Engineer: The target is Replication factor A protein 3 from Serendipita, possibly just one domain of it: MDHKAPRVNAARMRSYLGETVRCPCKIKSINGNRAVVELADGGDIEVSISDDGNIRDKFVEIVGKVETPTTLKMFTALNLGDNIDMAAVNHTIELMHTAVMAEYWGTKP

The starting design is a 64-residue minibinder: MLEEEIEKLDPKKRKLFRKFLKKLRKFLKERGFSEKEIDGIGEIMAKFAEKGDIKQMKKVLENQ

Predicted structure:
Amino acid sequence: MDHKAPRVNAARMRSYLGETVRCPCKIKSINGNRAVVELADGGDIEVSISDDGNIRDKFVEIVGKVETPTTLKMFTALNLGDNIDMAAVNHTIELMHTAVMAEYWGTKP
Amino acid sequence: MLEEEIEKLDPKKRKLFRKFLKKLRKFLKERGFSEKEIDGIGEIMAKFAEKGDIKQMKKVLENQ
Repeated sequence: MDHKAPRVNAARMRSYLGETVRCPCKIKSINGNRAVVELADGGDIEVSISDDGNIRDKFVEIVGKVETPTTLKMFTALNLGDNIDMAAVNHTIELMHTAVMAEYWGTKP
Repeated sequence: MLEEEIEKLDPKKRKLFRKFLKKLRKFLKERGFSEKEIDGIGEIMAKFAEKGDIKQMKKVLENQ
């Protein structure tokens, strides 16, 4: 299937252990090959990076593999700008995870 | 705001997104979402459409 990876918040990370996900987030800190980011529901996770890629903005969407319920191995990051309404992002993620919508977005309700 | 994000899409994506948004608004209104919440969700989904979520939106429209 030509599905894009599901978008998740911090609370849903555990449901995707070992899988590739998309995480819209706010960058909190980057130190060496590790970053701390705040996901759309307010939860923090740690992101393992090989380089900071092309991260330029306060808000990014990180594509990566879920390694633990609170850690992600980054494959790539897409810049989202410096002003994103993360409450609206979280509502959108939760909408995509409803039973009705999950089939279309490949999410686990 | 929402209209600004929609106008950033290429014409084909814009037409499909407007159809999707109409269905989305009805779905969300029936479930008690406010106009402000619906507009916020719509704006985020327009940004996601630019980044390639258009296939999923098309599938929603085709499931009548």

Where do they meet?

Analyst: Mostly along a helical stretch of the target, at A88, V89, H91, T92, L95, M96, V100, M101, Y104 and W105, with R7 and R22 alongside. The binder faces it with helices 2, 3 and 4 and a loop. Every structure and outcome here is computed, with effects coming from comparisons of predicted interfaces and not from measurements.

Engineer: The first step is F20K+V60S. F20, in binder helix 2, grazes target W105, and V60, in helix 4, rests on target Y104. What happens?

Analyst: The variant is predicted to bind far worse than the start, and it cannot be placed reliably on the target. Both edits trade a hydrophobic side chain for a polar one beside an aromatic ring, which probably costs nonpolar burial.

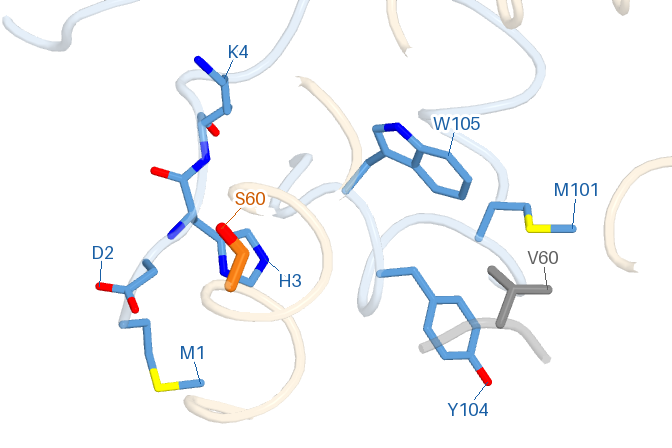
V60S laid onto the earlier pose near target M101, Y104 and W105, with the old side chain gray, the new one orange and target residues blue. Here and below, any dashes link polar atoms that lie close in one sampled model; the discussion ignores those that don't recur across predictions.

Engineer: What about L28M+K47Q? L28 in helix 2 brushes target L95, and K47 in helix 3 lies against target I84.

Analyst: Predicted binding is sharply reduced, with no dependable binding geometry. Methionine is more flexible than leucine and glutamine removes a charge, but the contacts don't explain so large a drop.

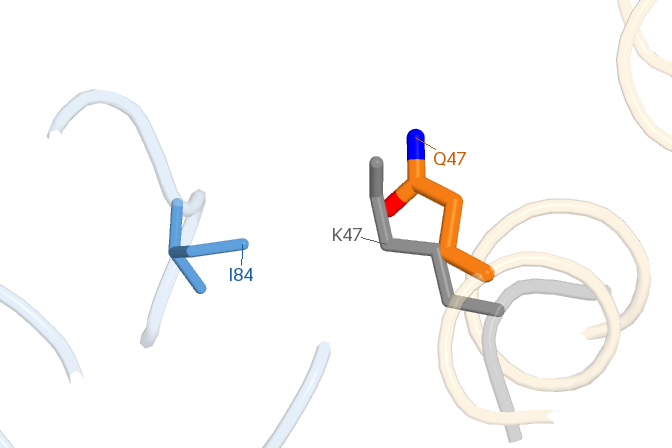
K47Q with target I84.

Engineer: Next is Q56P+V60W, both in helix 4. Q56 touches target Y104 and W105, and V60 touches Y104.

Analyst: This pair is predicted to bind better and becomes the running best. P56 keeps both aromatic partners, while W60 holds Y104 and reaches target M101. Binder L28 also settles against target L95 as F27 leaves it. The broad indole probably covers more hydrophobic surface, and proline may steady the early part of the helix, though their shares can't be separated.

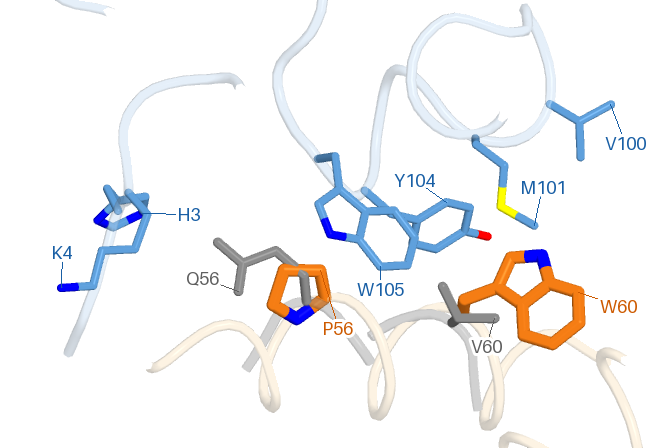
Q56P and V60W with target V100, M101, Y104 and W105.

Engineer: With those carried forward, how does I41T+M45L fare? In helix 3, I41 leans on target H91, and M45 on target T92 and W105.

Analyst: It is expected to reduce affinity, so the running best stands. T41 hydrogen-bonds to H91 and L45 keeps methionine's partners, but binder F20 loses W105 and F48 loses T92. The new bond may not repay the lost hydrophobic bulk, or branched leucine may fit less well.

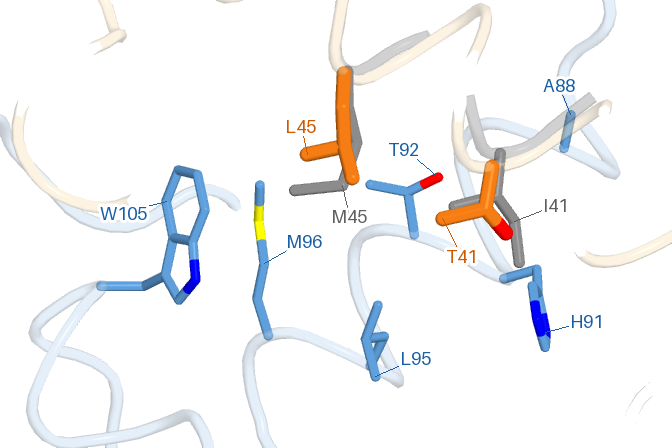
I41T and M45L with target H91, T92 and W105.

Engineer: And L28G+D53A? L28 now sits on target L95, and D53, in the loop after helix 3, forms salt bridges with target R7 and R22.

Analyst: Predicted binding is reduced. G28 gives up its contact, although binder L24, F27 and F33 close in on L95. A53 only skims target W105, and binder F48 loses target T92 and M96. The missing salt bridges are a likely cost, and glycine may also loosen helix 2.

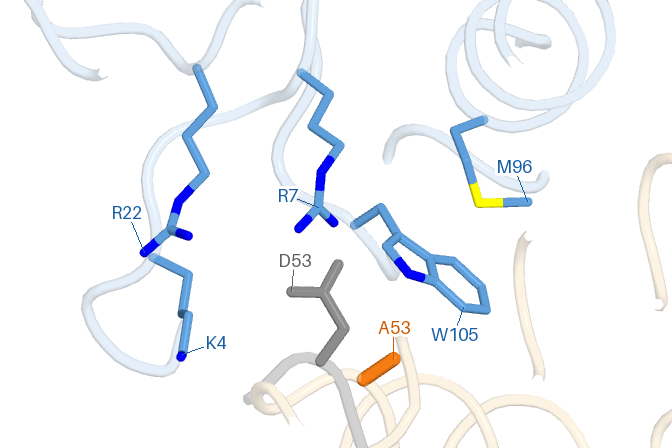
D53A with target R7, R22 and W105.

Engineer: Take F27Y+I44E. F27 in helix 2 contacts target V100 and M101, while I44 in helix 3 nestles against target A88, V89 and T92.

Analyst: Together they are predicted to be very harmful. Y27 retains only M101, and E44 keeps A88 and V89 but loses T92. Putting a hydroxyl and a carboxylate against largely nonpolar patches probably costs more in desolvation than it returns.

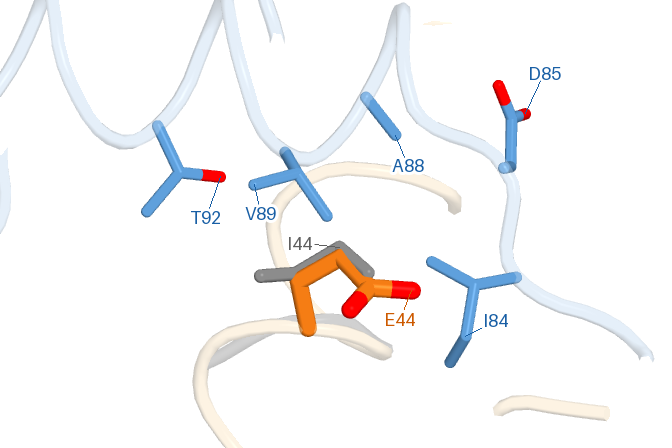
I44E with target A88, V89 and T92.

Engineer: How about I44M+D53Q, replacing the isoleucine on target A88, V89 and T92 and the aspartate paired with target R7 and R22?

Analyst: That variant is predicted to bind much worse. M44 loses T92, and Q53 has only a glancing contact with target K4. A neutral amide cannot form the salt bridges, and methionine may match the patch less well than isoleucine despite being hydrophobic.

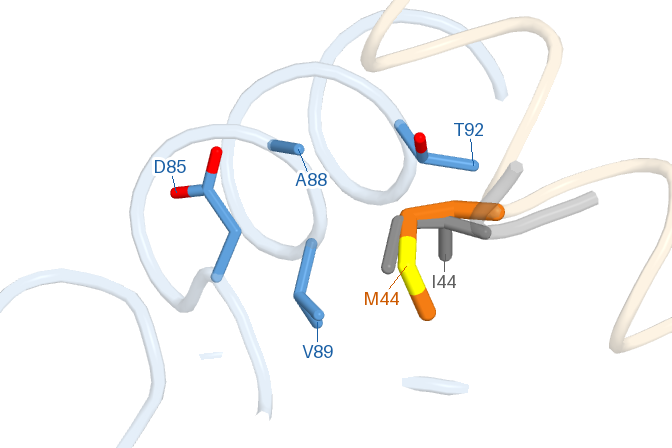
I44M with target A88, V89 and T92.

Engineer: Then comes I41L+K47I in helix 3. I41 rests on target H91, and K47 now only grazes target I84.

Analyst: A large reduction in affinity is expected, and the binder's placement becomes uncertain. Leucine moves the branch point at 41, while isoleucine puts a hydrophobe at the edge of the site. Either could disturb the fit, but there are no reliable contacts to check.

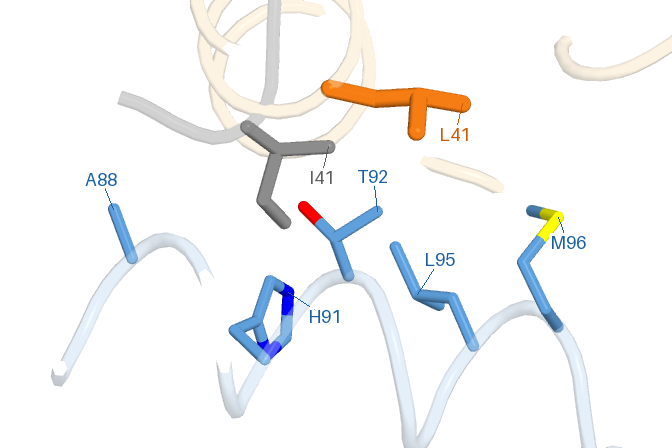
I41L with target A88, H91, T92 and L95.

Engineer: What does G40L+P56I do? G40 in helix 3 just reaches target A88, and P56 lies against target Y104 and W105.

Analyst: Predicted binding is greatly reduced. L40 makes fuller contact with A88, but I56 keeps only W105. Binder K59 also loses Y104, and F48 loses target T92 and M96. Added bulk at either position may push the binder out of its close fit.

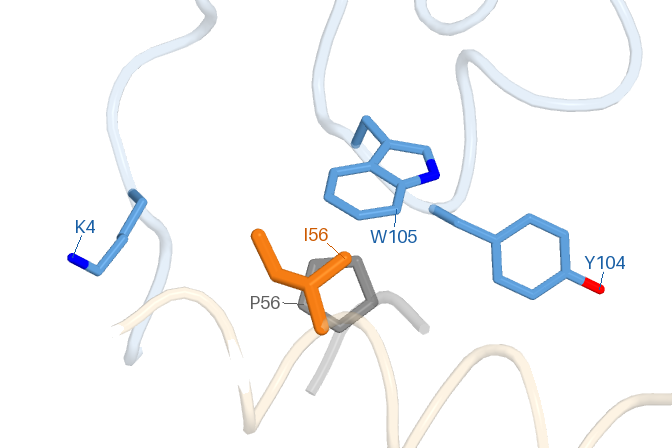
P56I with target K4, Y104 and W105.

Engineer: And G40M+D53V? That changes the glycine beside target A88 and the aspartate bridging to target R7 and R22.

Analyst: It is predicted to bind far worse, with no trustworthy arrangement of the complex. Valine offers the arginines no countercharge, and methionine may crowd the spot where glycine lets the helices approach.

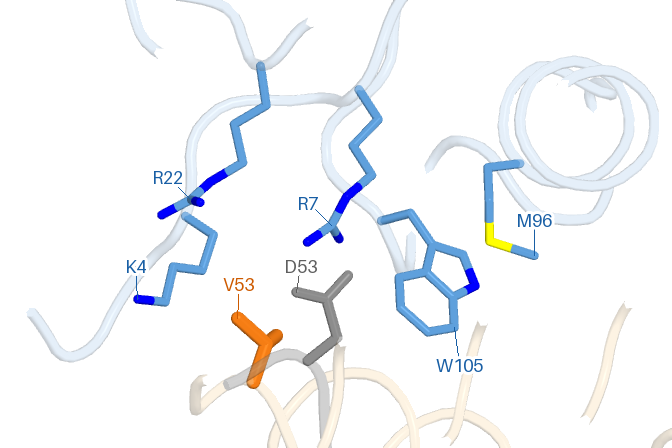
D53V with target K4, R7 and R22.

Engineer: Now M1S+F48Y. M1, at the binder's N terminus, has no lasting target contact. F48 in helix 3 touches target R7, T92 and M96.

Analyst: Predicted binding is improved, making this the running best. S1 stays off the interface. Y48 keeps R7 and M96 but drops T92, and binder F20 leaves target W105. Tyrosine is the likelier contributor, since it retains the ring and adds a hydroxyl that may suit the polar surroundings of R7. It isn't tested alone, though, and no new contact explains the gain.

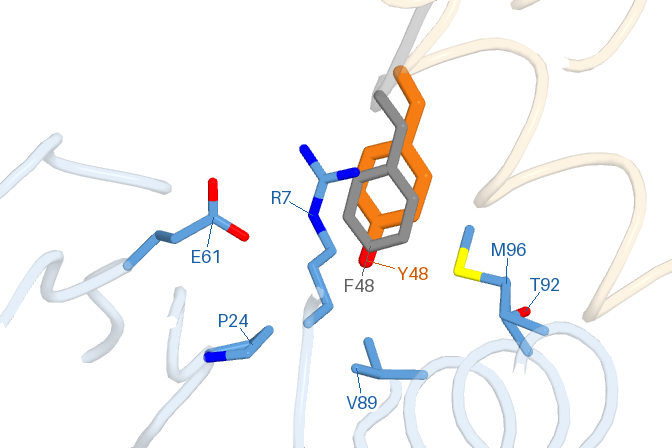
F48Y with target R7, P24, E61, T92 and M96.

Engineer: Keeping those too, what of E30R+I44V? E30 in helix 2 doesn't regularly meet the target, while I44 covers target A88, V89 and T92.

Analyst: The pair is predicted to be strongly harmful, and the binder finds no well-defined position. Valine is a carbon shorter and may underfill the patch. The charge reversal at 30 could also upset interactions within the binder.

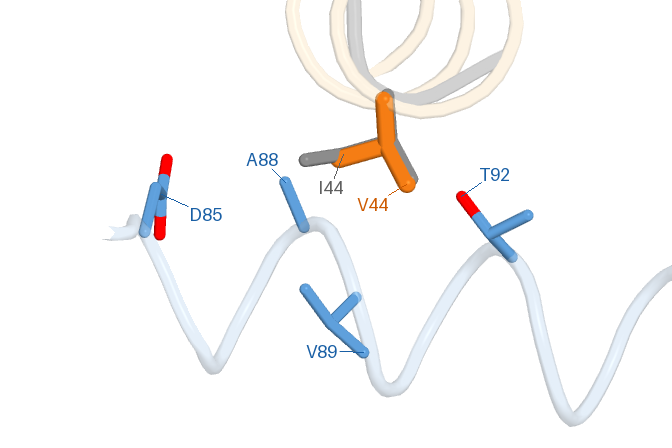
I44V laid onto the earlier pose, with target A88, V89 and T92.

Engineer: Consider E50R+W60S. E50 in helix 3 has no persistent target partner, and W60 spans target M101 and Y104.

Analyst: This is expected to reduce affinity greatly, and the docking is unreliable. Serine cannot cover the surface the indole does, which is the simplest explanation, though the charge reversal may contribute.

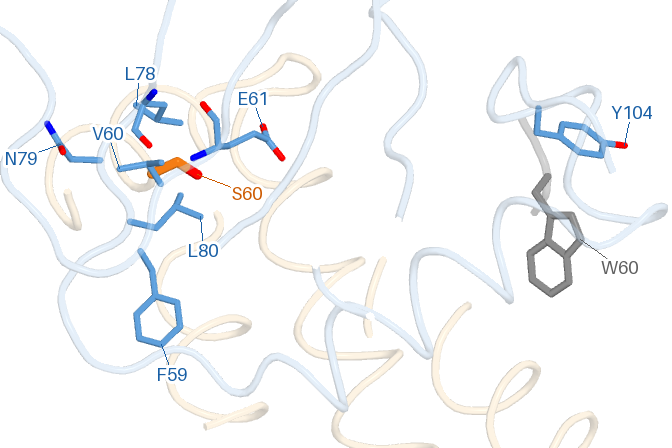
W60S laid onto the earlier pose, with target residues including L78, L80 and Y104.

Engineer: What about K51N+W60S? K51 in helix 3 lies along target L78, and W60 has its contacts with target M101 and Y104.

Analyst: Predicted binding is again steeply reduced, without a credible bound structure. Besides the loss of the indole, asparagine lacks the long aliphatic stem that probably lets lysine reach L78.

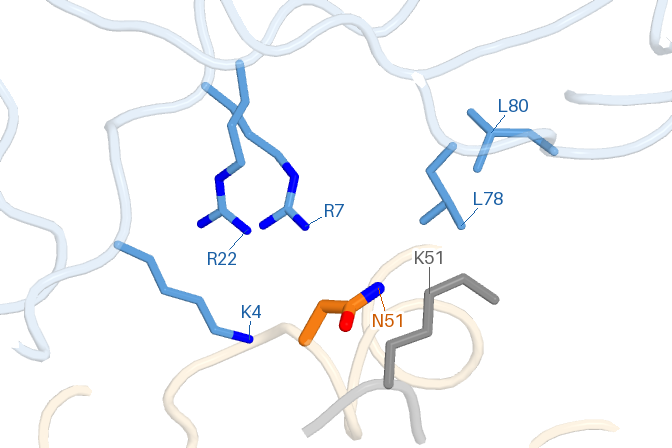
K51N laid onto the earlier pose, with target R7, R22, L78 and L80.

Engineer: And W60S+Q64I? The same tryptophan on target M101 and Y104 changes, along with the binder's C-terminal Q64, which has no stable target contact.

Analyst: It is predicted to bind much worse, and its placement is unresolved. W60S gives this result with three different partner edits, and V60S appears in a similar drop. That points to a need for hydrophobic bulk at 60, even though serine is never tested alone.

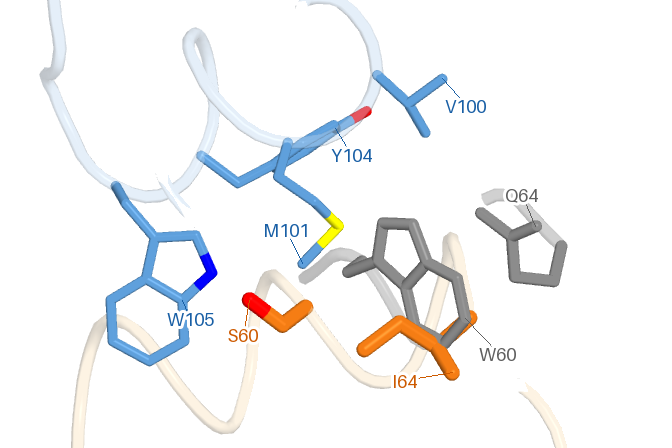
W60S and Q64I with target V100, M101, Y104 and W105.

Engineer: How does G40P+I44V go? G40 lightly meets target A88, and I44 sits on target A88, V89 and T92.

Analyst: The combination is predicted to be very harmful. Yet V44 keeps the same partners, and P40 skims target D85 and A88. Binder F20 regains target W105, and binder K55 forms a salt bridge with target D2. These contacts don't account for the loss, but proline may strain helix 3 and valine may fit more loosely.

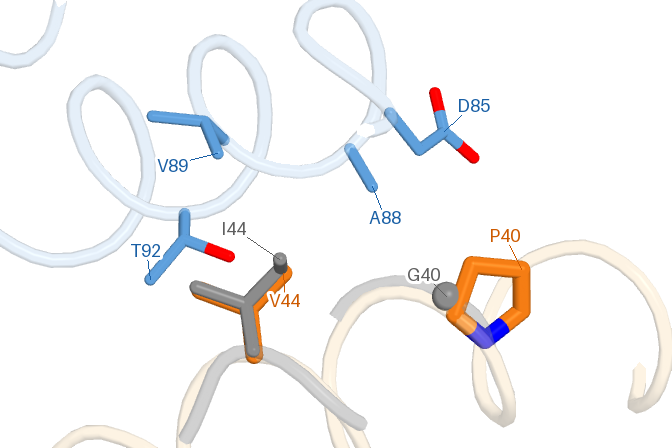
G40P and I44V with target D85, A88, V89 and T92.

Engineer: Next, F27W+G52V. F27 rests against target V100 and M101, and G52, in the loop after helix 3, brushes target K4.

Analyst: Affinity is expected to be heavily reduced, and no firm pose emerges. Tryptophan may be too large for this spot, and valine may resist a backbone turn that glycine makes easily.

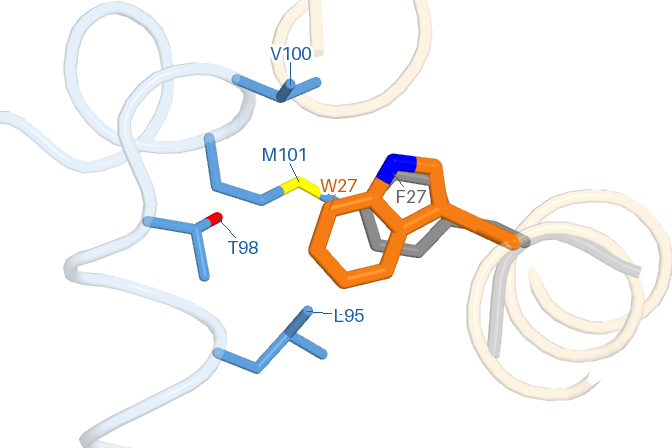
F27W laid onto the earlier pose, with target L95, T98, V100 and M101.

Engineer: And F27V+E37D? F27 has those contacts with target V100 and M101, and E37 in helix 3 lies against target H91.

Analyst: This variant is predicted to bind far worse, with its position on the target left in doubt. Both side chains get shorter and may no longer reach their partners.

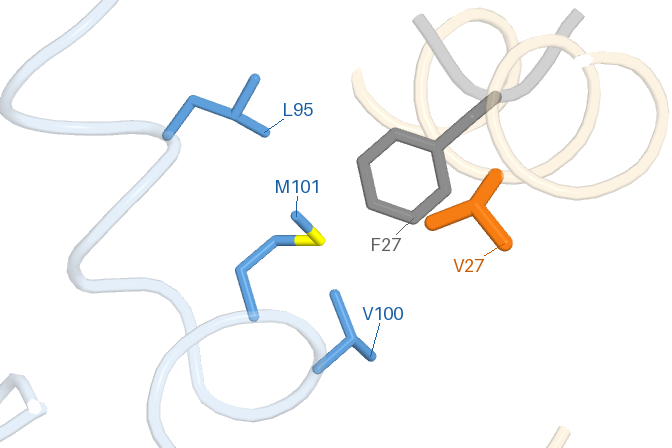
F27V with target L95, V100 and M101.

Engineer: Which design is best overall?

Analyst: The one carrying M1S+F48Y+Q56P+V60W. It is predicted to bind far better than the start, and its interface is modelled with confidence. Its sequence is: SLEEEIEKLDPKKRKLFRKFLKKLRKFLKERGFSEKEIDGIGEIMAKYAEKGDIKPMKKWLENQ

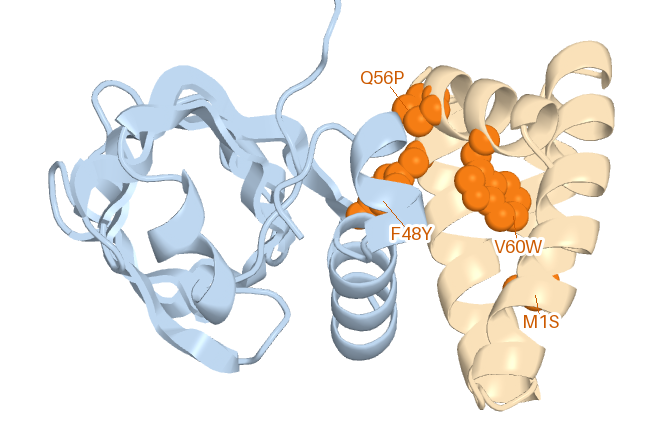
The final complex, with the target pale blue, the binder pale orange and side chains that differ from the start as orange spheres.

Engineer: What does this target want from a binder?

Analyst: The predictions favor closely fitted hydrophobic side chains along its helical face. On helix 3, that means I41 at target H91, I44 at A88, V89 and T92, and M45 at T92 and W105, with room left by G40. On helix 2, F27 meets target V100 and M101, and L28 meets L95. Helix 4 does best with compact P56 and a large aromatic at 60, which join binder M57, K59 and N63 around target Y104 and W105. At the charged edge, the predictions favor aspartate at 53 for target R7 and R22, and tyrosine at 48 against R7 and M96.

They disfavor serine at 60, losing the charge at 53, replacing G40, and changing the size or polarity of F27 or I44. Even similar side chains at 41, 44 and 45 appear only in variants predicted to bind worse. Since all edits come in pairs, these preferences are inferences, firmest where different pairings agree.